The target is L-2-amino-thiazoline-4-carboxylic acid hydrolase from Halioglobus sp. HI00S01.

Target sequence: MEALLLPNQKAIRWGTKIMLALSRDPMNSLVNYSSKKIPAMYGRVFAFEEQRIGENTYTMRVTKCFYHEFFKAQGEPHLTQLFCEWDRNWIEPISVRKHRVRFTRLETIASGGSCCPFTFHRVT

Starting binder sequence: QFSAEDIKQIKEIAKKAFEDGRLPLGVVYMMYLQGIITVEIIRKNPEVLKNLKDHKLLEEVVKSN

Predicted complex (target, then binder):
């Protein structure tokens, strides 16, 4: 999987580790990126619904995914999952021990879910 | 699990879509990071290159100039 996907995988993993190590509040940095940078970069080809539960839980639900709609239109909807797997490069560096943040994504649109819920939980 | 054929198919579909102007800017940037679209392909489209510089999304592309 990893060898087949990306020339830049290591750079993304290291860049994420560095950003989190330099952050005064890793949870806030991840939430701000998800709530501001990601929607601005993708625009209307994705649809997002965010939810905040107190100070410790944030979810960004992707309800329309450009990759899924695009590859579905090509007759190849299974190819969308490669993009979901690529997310591991920025997800796996997130450490409960180092950053006190737990990430979950329990379903994806590509795997038949109604949304892709990107959830960040601050572990106290 | 994904095969080498799946990756090749993604690259071919993505390259065609990029050349046809069917890929949004943010998708182009992410596909570059994923290795699906190469910097050589991006540089052949000056409008895309300018937009990436304006958003400061691809420092590698800018530095290579």

All structures and binding effects described here are computed predictions, not measurements.

## Mutant 1

Is S3Q/L23M/Q34I bad news for predicted binding? Yes, it suffers badly, and the starting design remains the running best. The binder's L23 originally rests against target F66 and F70, and its Q34 against target F83 and W86, while S3 has no steady contact. The mutant has no reliable bound pose. Two contacts with aromatic rings change at once, so no single edit can be blamed.

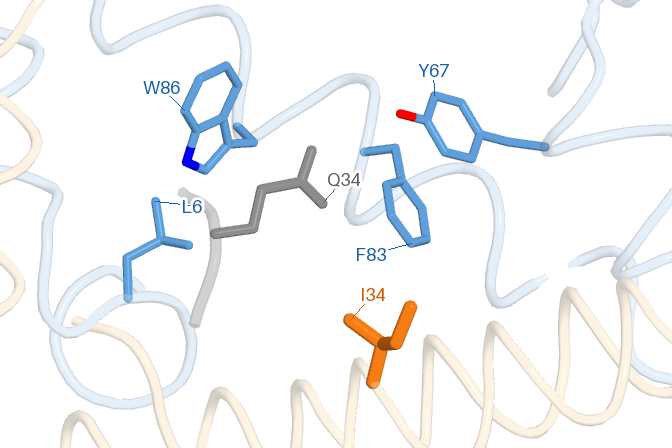
Q34I overlaid on the earlier pose near target Y67, F83 and W86, with the old side chain gray, the new one orange and target residues blue. Here and below, any dashes link polar atoms that lie close in one sampled model; the text goes by what most predictions agree on, which may be fewer bonds.

## Mutant 2

How is predicted binding affected by P24I? Very negatively. The binder's P24 sits in a loop, touching target V45 and F66, and with isoleucine there the model cannot place the binder with confidence. Both side chains are nonpolar, but proline's ring also restricts the backbone, which may shape the loop to fit this patch.

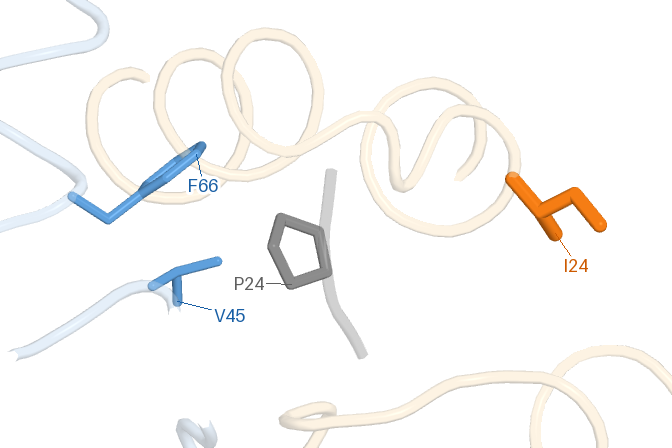
P24I overlaid on the earlier pose beside target V45 and F66.

## Mutant 3

Is the L23M/P24K/M30L mutant predicted to bind less or more avidly than the running best? Far less avidly, with no dependable pose. The binder's L23 and P24 normally share target F66, and M30, in its second helix, lies against target M41, Y42 and W86. Lysine brings charge to a nonpolar contact and removes the proline. That could be enough, though the other edits may contribute.

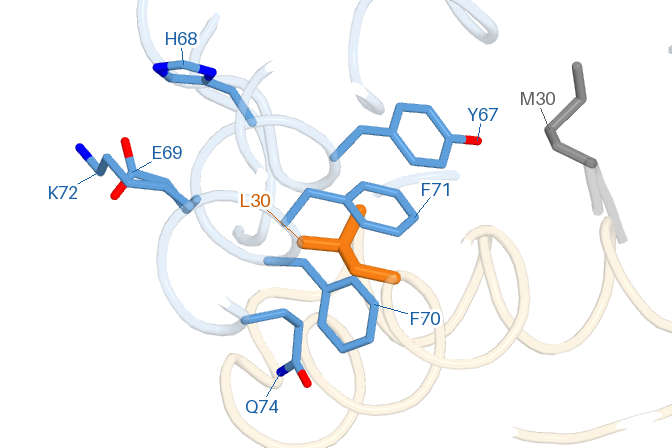
M30L overlaid on the earlier pose, with target Y67, F70 and F71 among the residues drawn.

## Mutant 4

Would F2L/D6Q/Q34S be a gain or a loss for predicted binding? A large loss. In the running best, binder F2 touches target L79, Q81 and L82, and binder D6 also meets target L79. The mutant finds no convincing pose. Serine may be too short to replace binder Q34 against target F83 and W86, but its effect cannot be separated from the others.

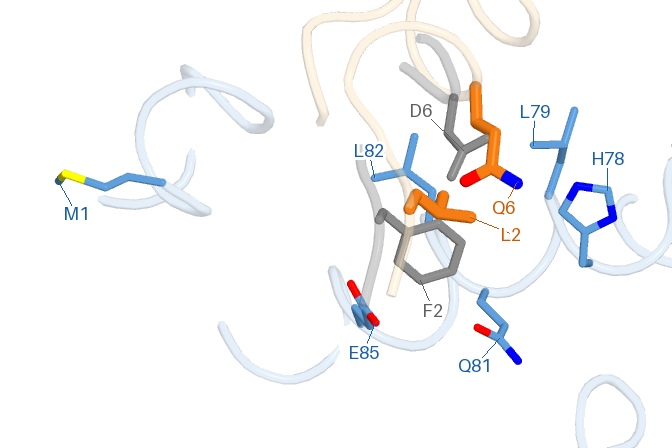
F2L and D6Q near target L79, Q81 and L82.

## Mutant 5

Does F2H/L23W/P24L spell trouble for predicted binding? Yes, it falls sharply, and the pose becomes uncertain. Histidine makes binder position 2 more polar beside target L79 and L82. In the binder's loop, tryptophan adds bulk where leucine met target F66 and F70, and the proline is gone again. A distorted loop is one plausible cause.

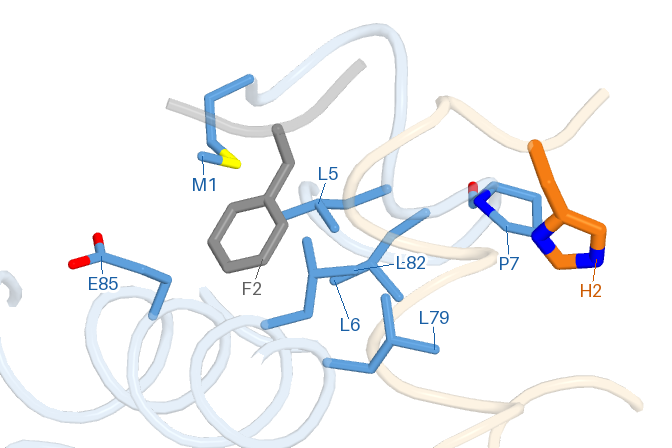
F2H overlaid on the earlier pose near target L79, L82 and E85.

## Mutant 6

How does Q34T affect predicted binding? Negatively, by a wide margin. The binder's Q34 lies against target F83 and W86 from the end of the second helix, and this edit alone leaves no trustworthy pose. Threonine is shorter and branches close to the backbone, so the position probably needs a longer, flexible side chain. That reading also fits the mutants carrying isoleucine and serine here.

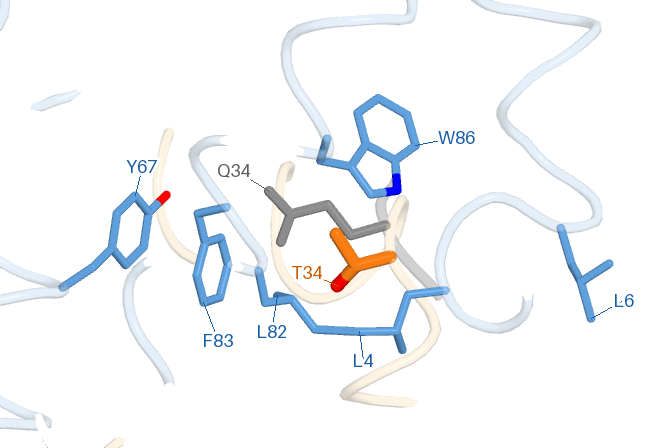
Q34T near target Y67, F83 and W86.

## Mutant 7

Should I7V/R22M/M30Y bind less or more avidly than the running best? Much less avidly, the model predicts, and it settles on no clear pose. Binder I7 had touched target L5 and L82, while binder R22 only grazed target F66, F70 and Q74. A rigid tyrosine may fit poorly where the flexible M30 met target M41, Y42 and W86, although this mutant does not isolate it.

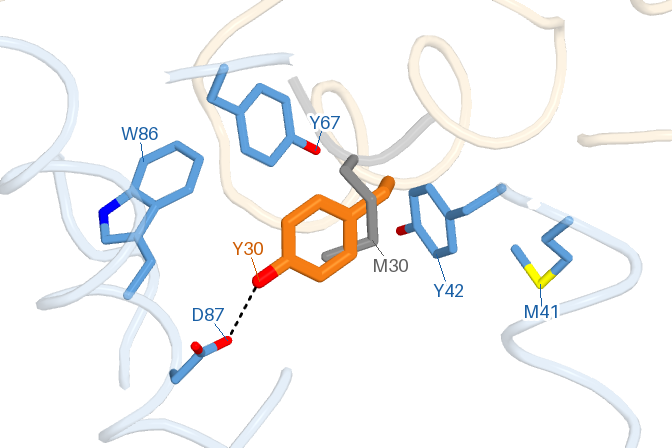
M30Y among target M41, Y42 and W86.

## Mutant 8

Is F2S/I13Q/L33Y a predicted gain or loss for binding? A heavy loss, without a credible pose. The binder's I13, in its first helix, normally contacts target F70, F71 and Q74, and glutamine would put a polar group against those two rings. Binder position 2 also loses its ring, and L33, which only brushes target N8, I12 and W86, grows larger. Any of these could matter.

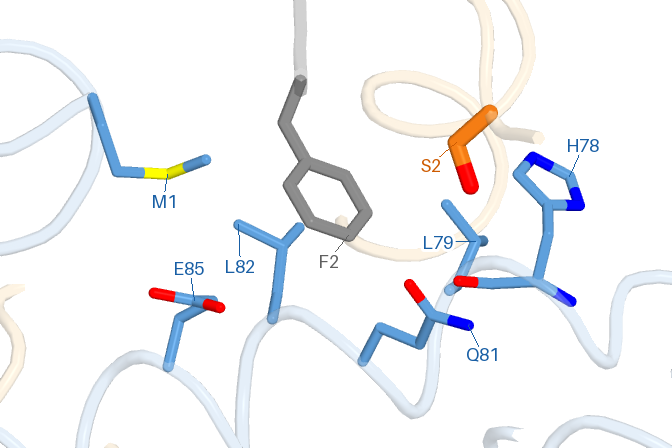
F2S overlaid on the earlier pose near target L79, Q81 and L82.

## Mutant 9

Is I10V bad news for predicted binding? No, good news: it rises, and this mutant becomes the running best. Valine touches the same target residues as isoleucine did, namely F71, L79, L82 and F83, and binder F2 gains a contact with target E85. Being one carbon smaller yet still nonpolar, valine may let the first helix settle more comfortably into this hydrophobic cluster.

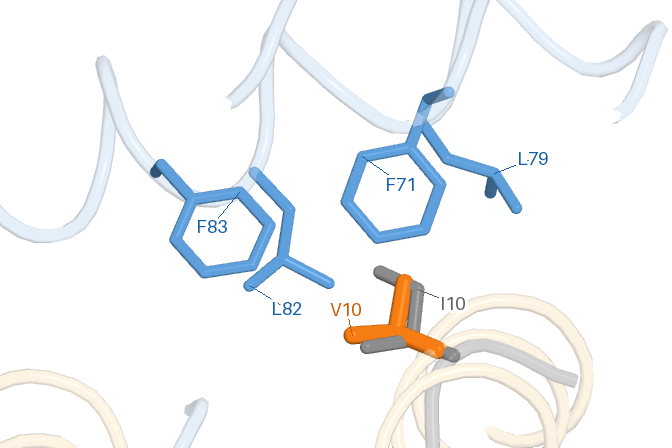
I10V among target F71, L79, L82 and F83.

## Mutant 10

What effect does A17E/L23F/G26D have on predicted binding? A strongly negative one, with no reliable pose. Binder A17 had rested on target F70, L23 on target F66 and F70, and G26 had skimmed target M41 and Y42. Two tiny residues become acidic and the leucine becomes bulkier. Crowding and charge beside nonpolar surfaces are both reasonable suspects.

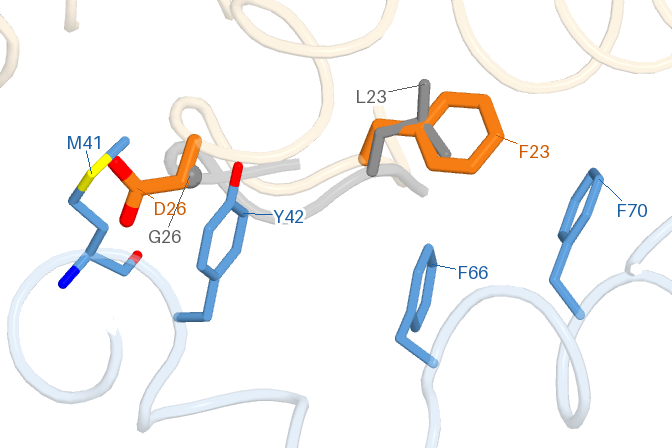
L23F and G26D near target M41, Y42, F66 and F70.

## Mutant 11

Is the P24A mutant expected to bind less or more avidly than the running best? Far less avidly. Here the contacts can be compared directly: the binder's proline touches target V45 and F66, whereas alanine keeps only V45. Since both a smaller and a larger nonpolar replacement fare badly on their own, proline's particular shape and stiffness seem to be what count.

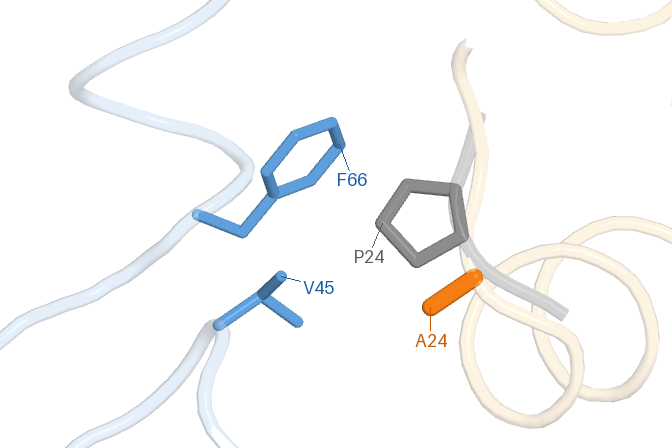
P24A beside target V45 and F66.

## Mutant 12

Would F2M/V27L/G35H bring a gain or a loss in predicted binding? A large loss, and the pose is no longer dependable. Binder V27 had fitted against target Y42 and F66, where leucine may be too long. Binder F2 had touched target Q81, L82 and E85, and G35 only lightly met target P7 and N8. Replacing that glycine could strain its loop, but the cause remains unresolved.

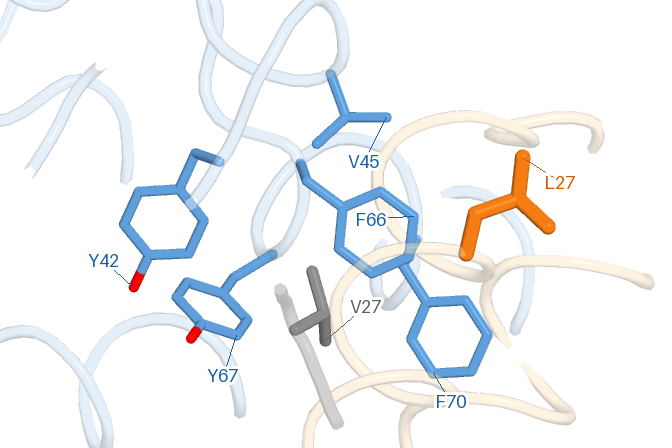
V27L overlaid on the earlier pose near target Y42 and F66.

## Mutant 13

Is F2P/Q34R/V62L bad news for predicted binding? No, it improves, and all three edits join I10V in the new running best. Binder R34 keeps glutamine's contacts with target F83 and W86 and adds a hydrogen bond to target Y67. Arginine's long chain can lie along aromatic rings while its tip donates hydrogen bonds, which makes it a plausible contributor.

Binder P2 retains target L82 and E85 but loses Q81, and binder M30 loses target W86. Position 62 has no steady target contact before or after. No edit is tested alone, so the credit belongs to the set.

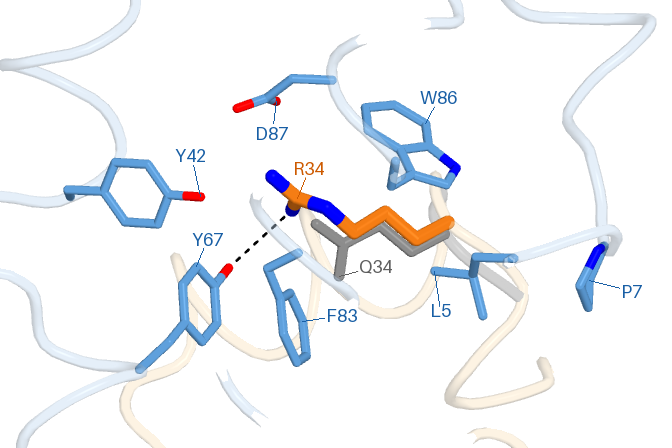
Q34R near target Y67, F83 and W86.

## Mutant 14

How is predicted binding affected by I7V/Q9R/R43K? Hardly at all, so the running best stands. Binder R9 trades glutamine's hydrogen bond to target E76 for a salt bridge and still touches target L79. Binder V7 keeps target L5 and L82 and adds L4, while position 43 stays out of steady contact. One polar link to the glutamate may simply be worth about as much as the other.

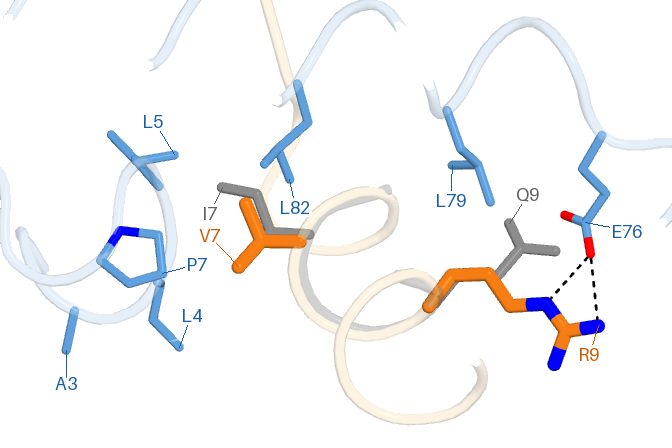
I7V and Q9R near target L4, L5, E76, L79 and L82.

## Mutant 15

Does the model expect Q9R/R22Q/I36V to bind less or more avidly than the running best? About equally avidly, and the edits are not kept. Binder R9 again forms a salt bridge with target E76. Position 22 loses its faint contact with target F70 and Q74, and position 36 shifts from target F83 to W86. Binder R34 leaves target W86 but gains a salt bridge with target D87 and a backbone hydrogen bond to target Q9. These gains and losses may cancel.

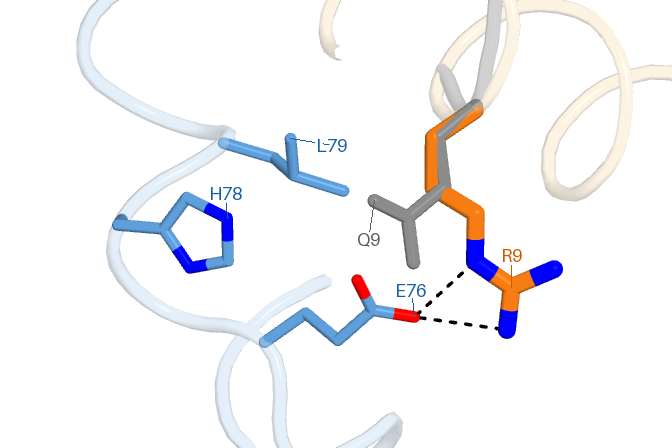
Q9R near target E76, H78 and L79.

## Mutant 16

Would I7V alone be a gain or a loss for predicted binding? Neither, and the running best keeps its isoleucine. Valine in the binder's first helix still touches target L82 but exchanges target L5 for L6. Either branched nonpolar side chain seems adequate among these leucines, which suggests that I7V was not the main problem in mutant 7.

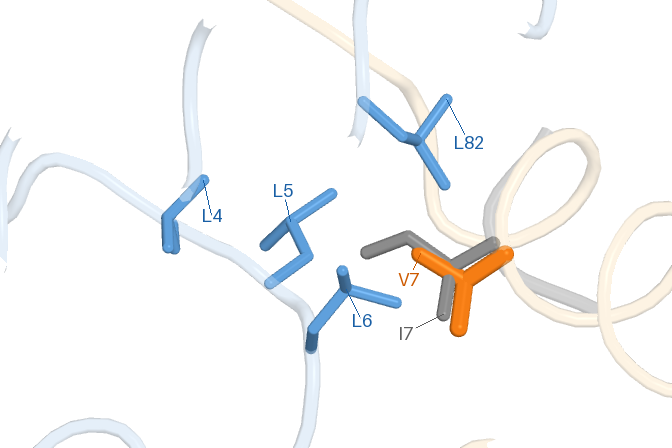
I7V near target L5, L6 and L82.

## Mutant 17

Does I7D/V27A/R34S mean trouble for predicted binding? Yes, it drops steeply, and no convincing pose remains. Aspartate puts a charge where binder I7 met target L5 and L82. Alanine offers less surface than V27 to target Y42 and F66. Serine probably cannot reach target Y67, F83 and W86 as R34 does. All three are plausible causes, and their shares are unknown.

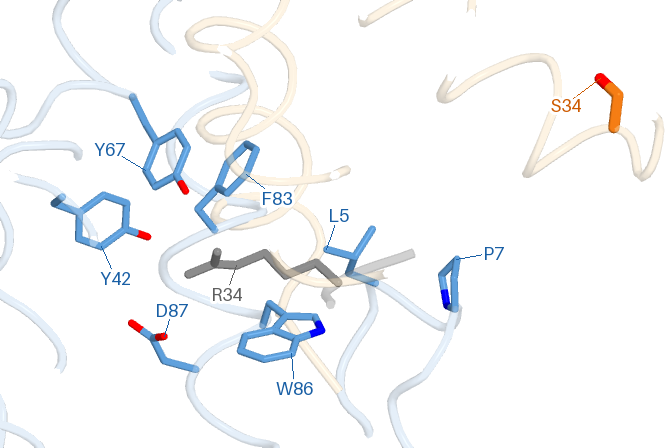
R34S overlaid on the earlier pose near target Y67, F83 and W86.

## Mutant 18

How does I36V affect predicted binding? It doesn't, really, and the edit is not carried forward. This binder loop residue touches target F83 as either isoleucine or valine. The extra carbon of isoleucine apparently adds little, in keeping with the neutral result of mutant 15.

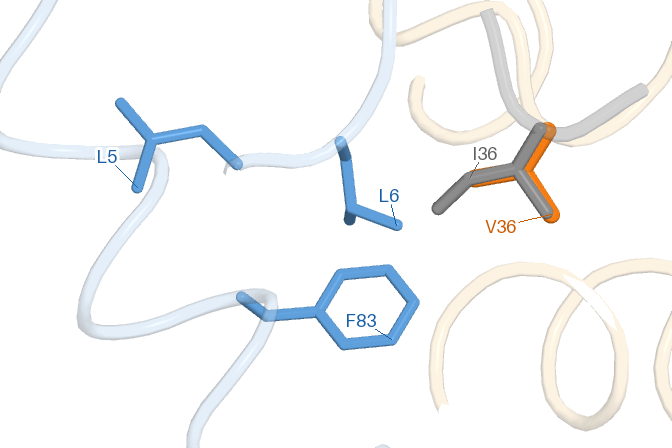
I36V near target L5, L6 and F83.

## Mutant 19

Is the K56G mutant predicted to bind less or more avidly than the running best? Less avidly, so lysine stays. Neither residue makes steady contact with the target, and the contacts therefore do not explain the result. Position 56 lies in the binder's fifth helix, which glycine's flexibility may destabilize.

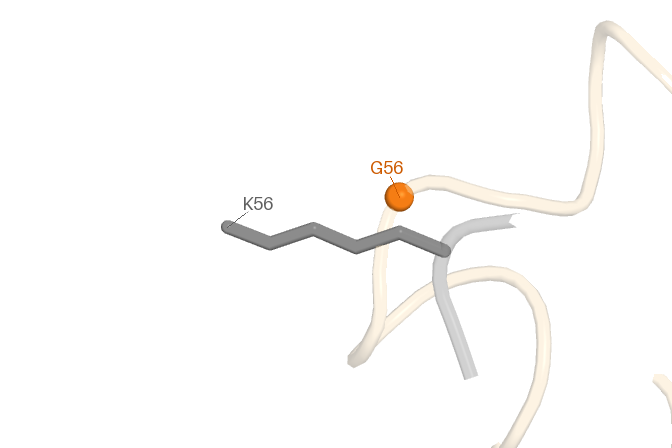
K56G, with no target residue close enough to be drawn.

## The resulting design

The overall best is mutant 13, which carries F2P/I10V/Q34R/V62L. It is predicted to bind far better than the starting design, and its interface is modelled with confidence.

Final binder sequence: QPSAEDIKQVKEIAKKAFEDGRLPLGVVYMMYLRGIITVEIIRKNPEVLKNLKDHKLLEEVLKSN

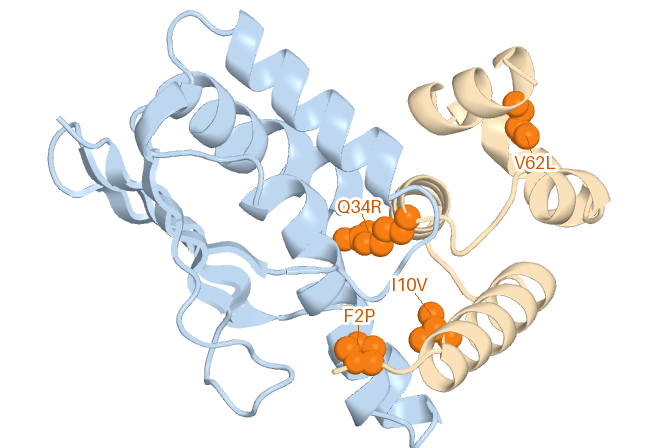
The whole final complex, with the target pale blue, the binder pale orange and the side chains that differ from the start as orange spheres.

## What this target wants from a binder

The predictions favor compact nonpolar side chains against a largely aromatic and leucine-rich surface. In the binder's first helix, valine is preferred to isoleucine at position 10, facing target F71, L79, L82 and F83. Binder I13 and A17 cover target F70, and position 7 accepts isoleucine or valine beside target L82. Glutamine or arginine at binder position 9 supplies a polar partner for target E76.

Around target F66, the predictions favor keeping binder L23, V27 and especially P24, for which no tested replacement works. Binder M30 lies against target M41 and Y42, M31 against target Y67 and F83, and the backbone of binder Y32 and L33 hydrogen-bonds to target N8. Binder position 34 appears to need a long side chain with a polar tip: glutamine or, in the best design, arginine, which reaches target Y67 while lying against F83 and W86. Isoleucine or valine serves at binder position 36.

The clearest edits to avoid are replacing binder P24, putting threonine at 34 and putting glycine at 56. Added charge at binder positions 7, 17 and 26 and extra bulk at 23, 27 and 30 also look unfavorable in the predictions, though that evidence comes only from combined edits.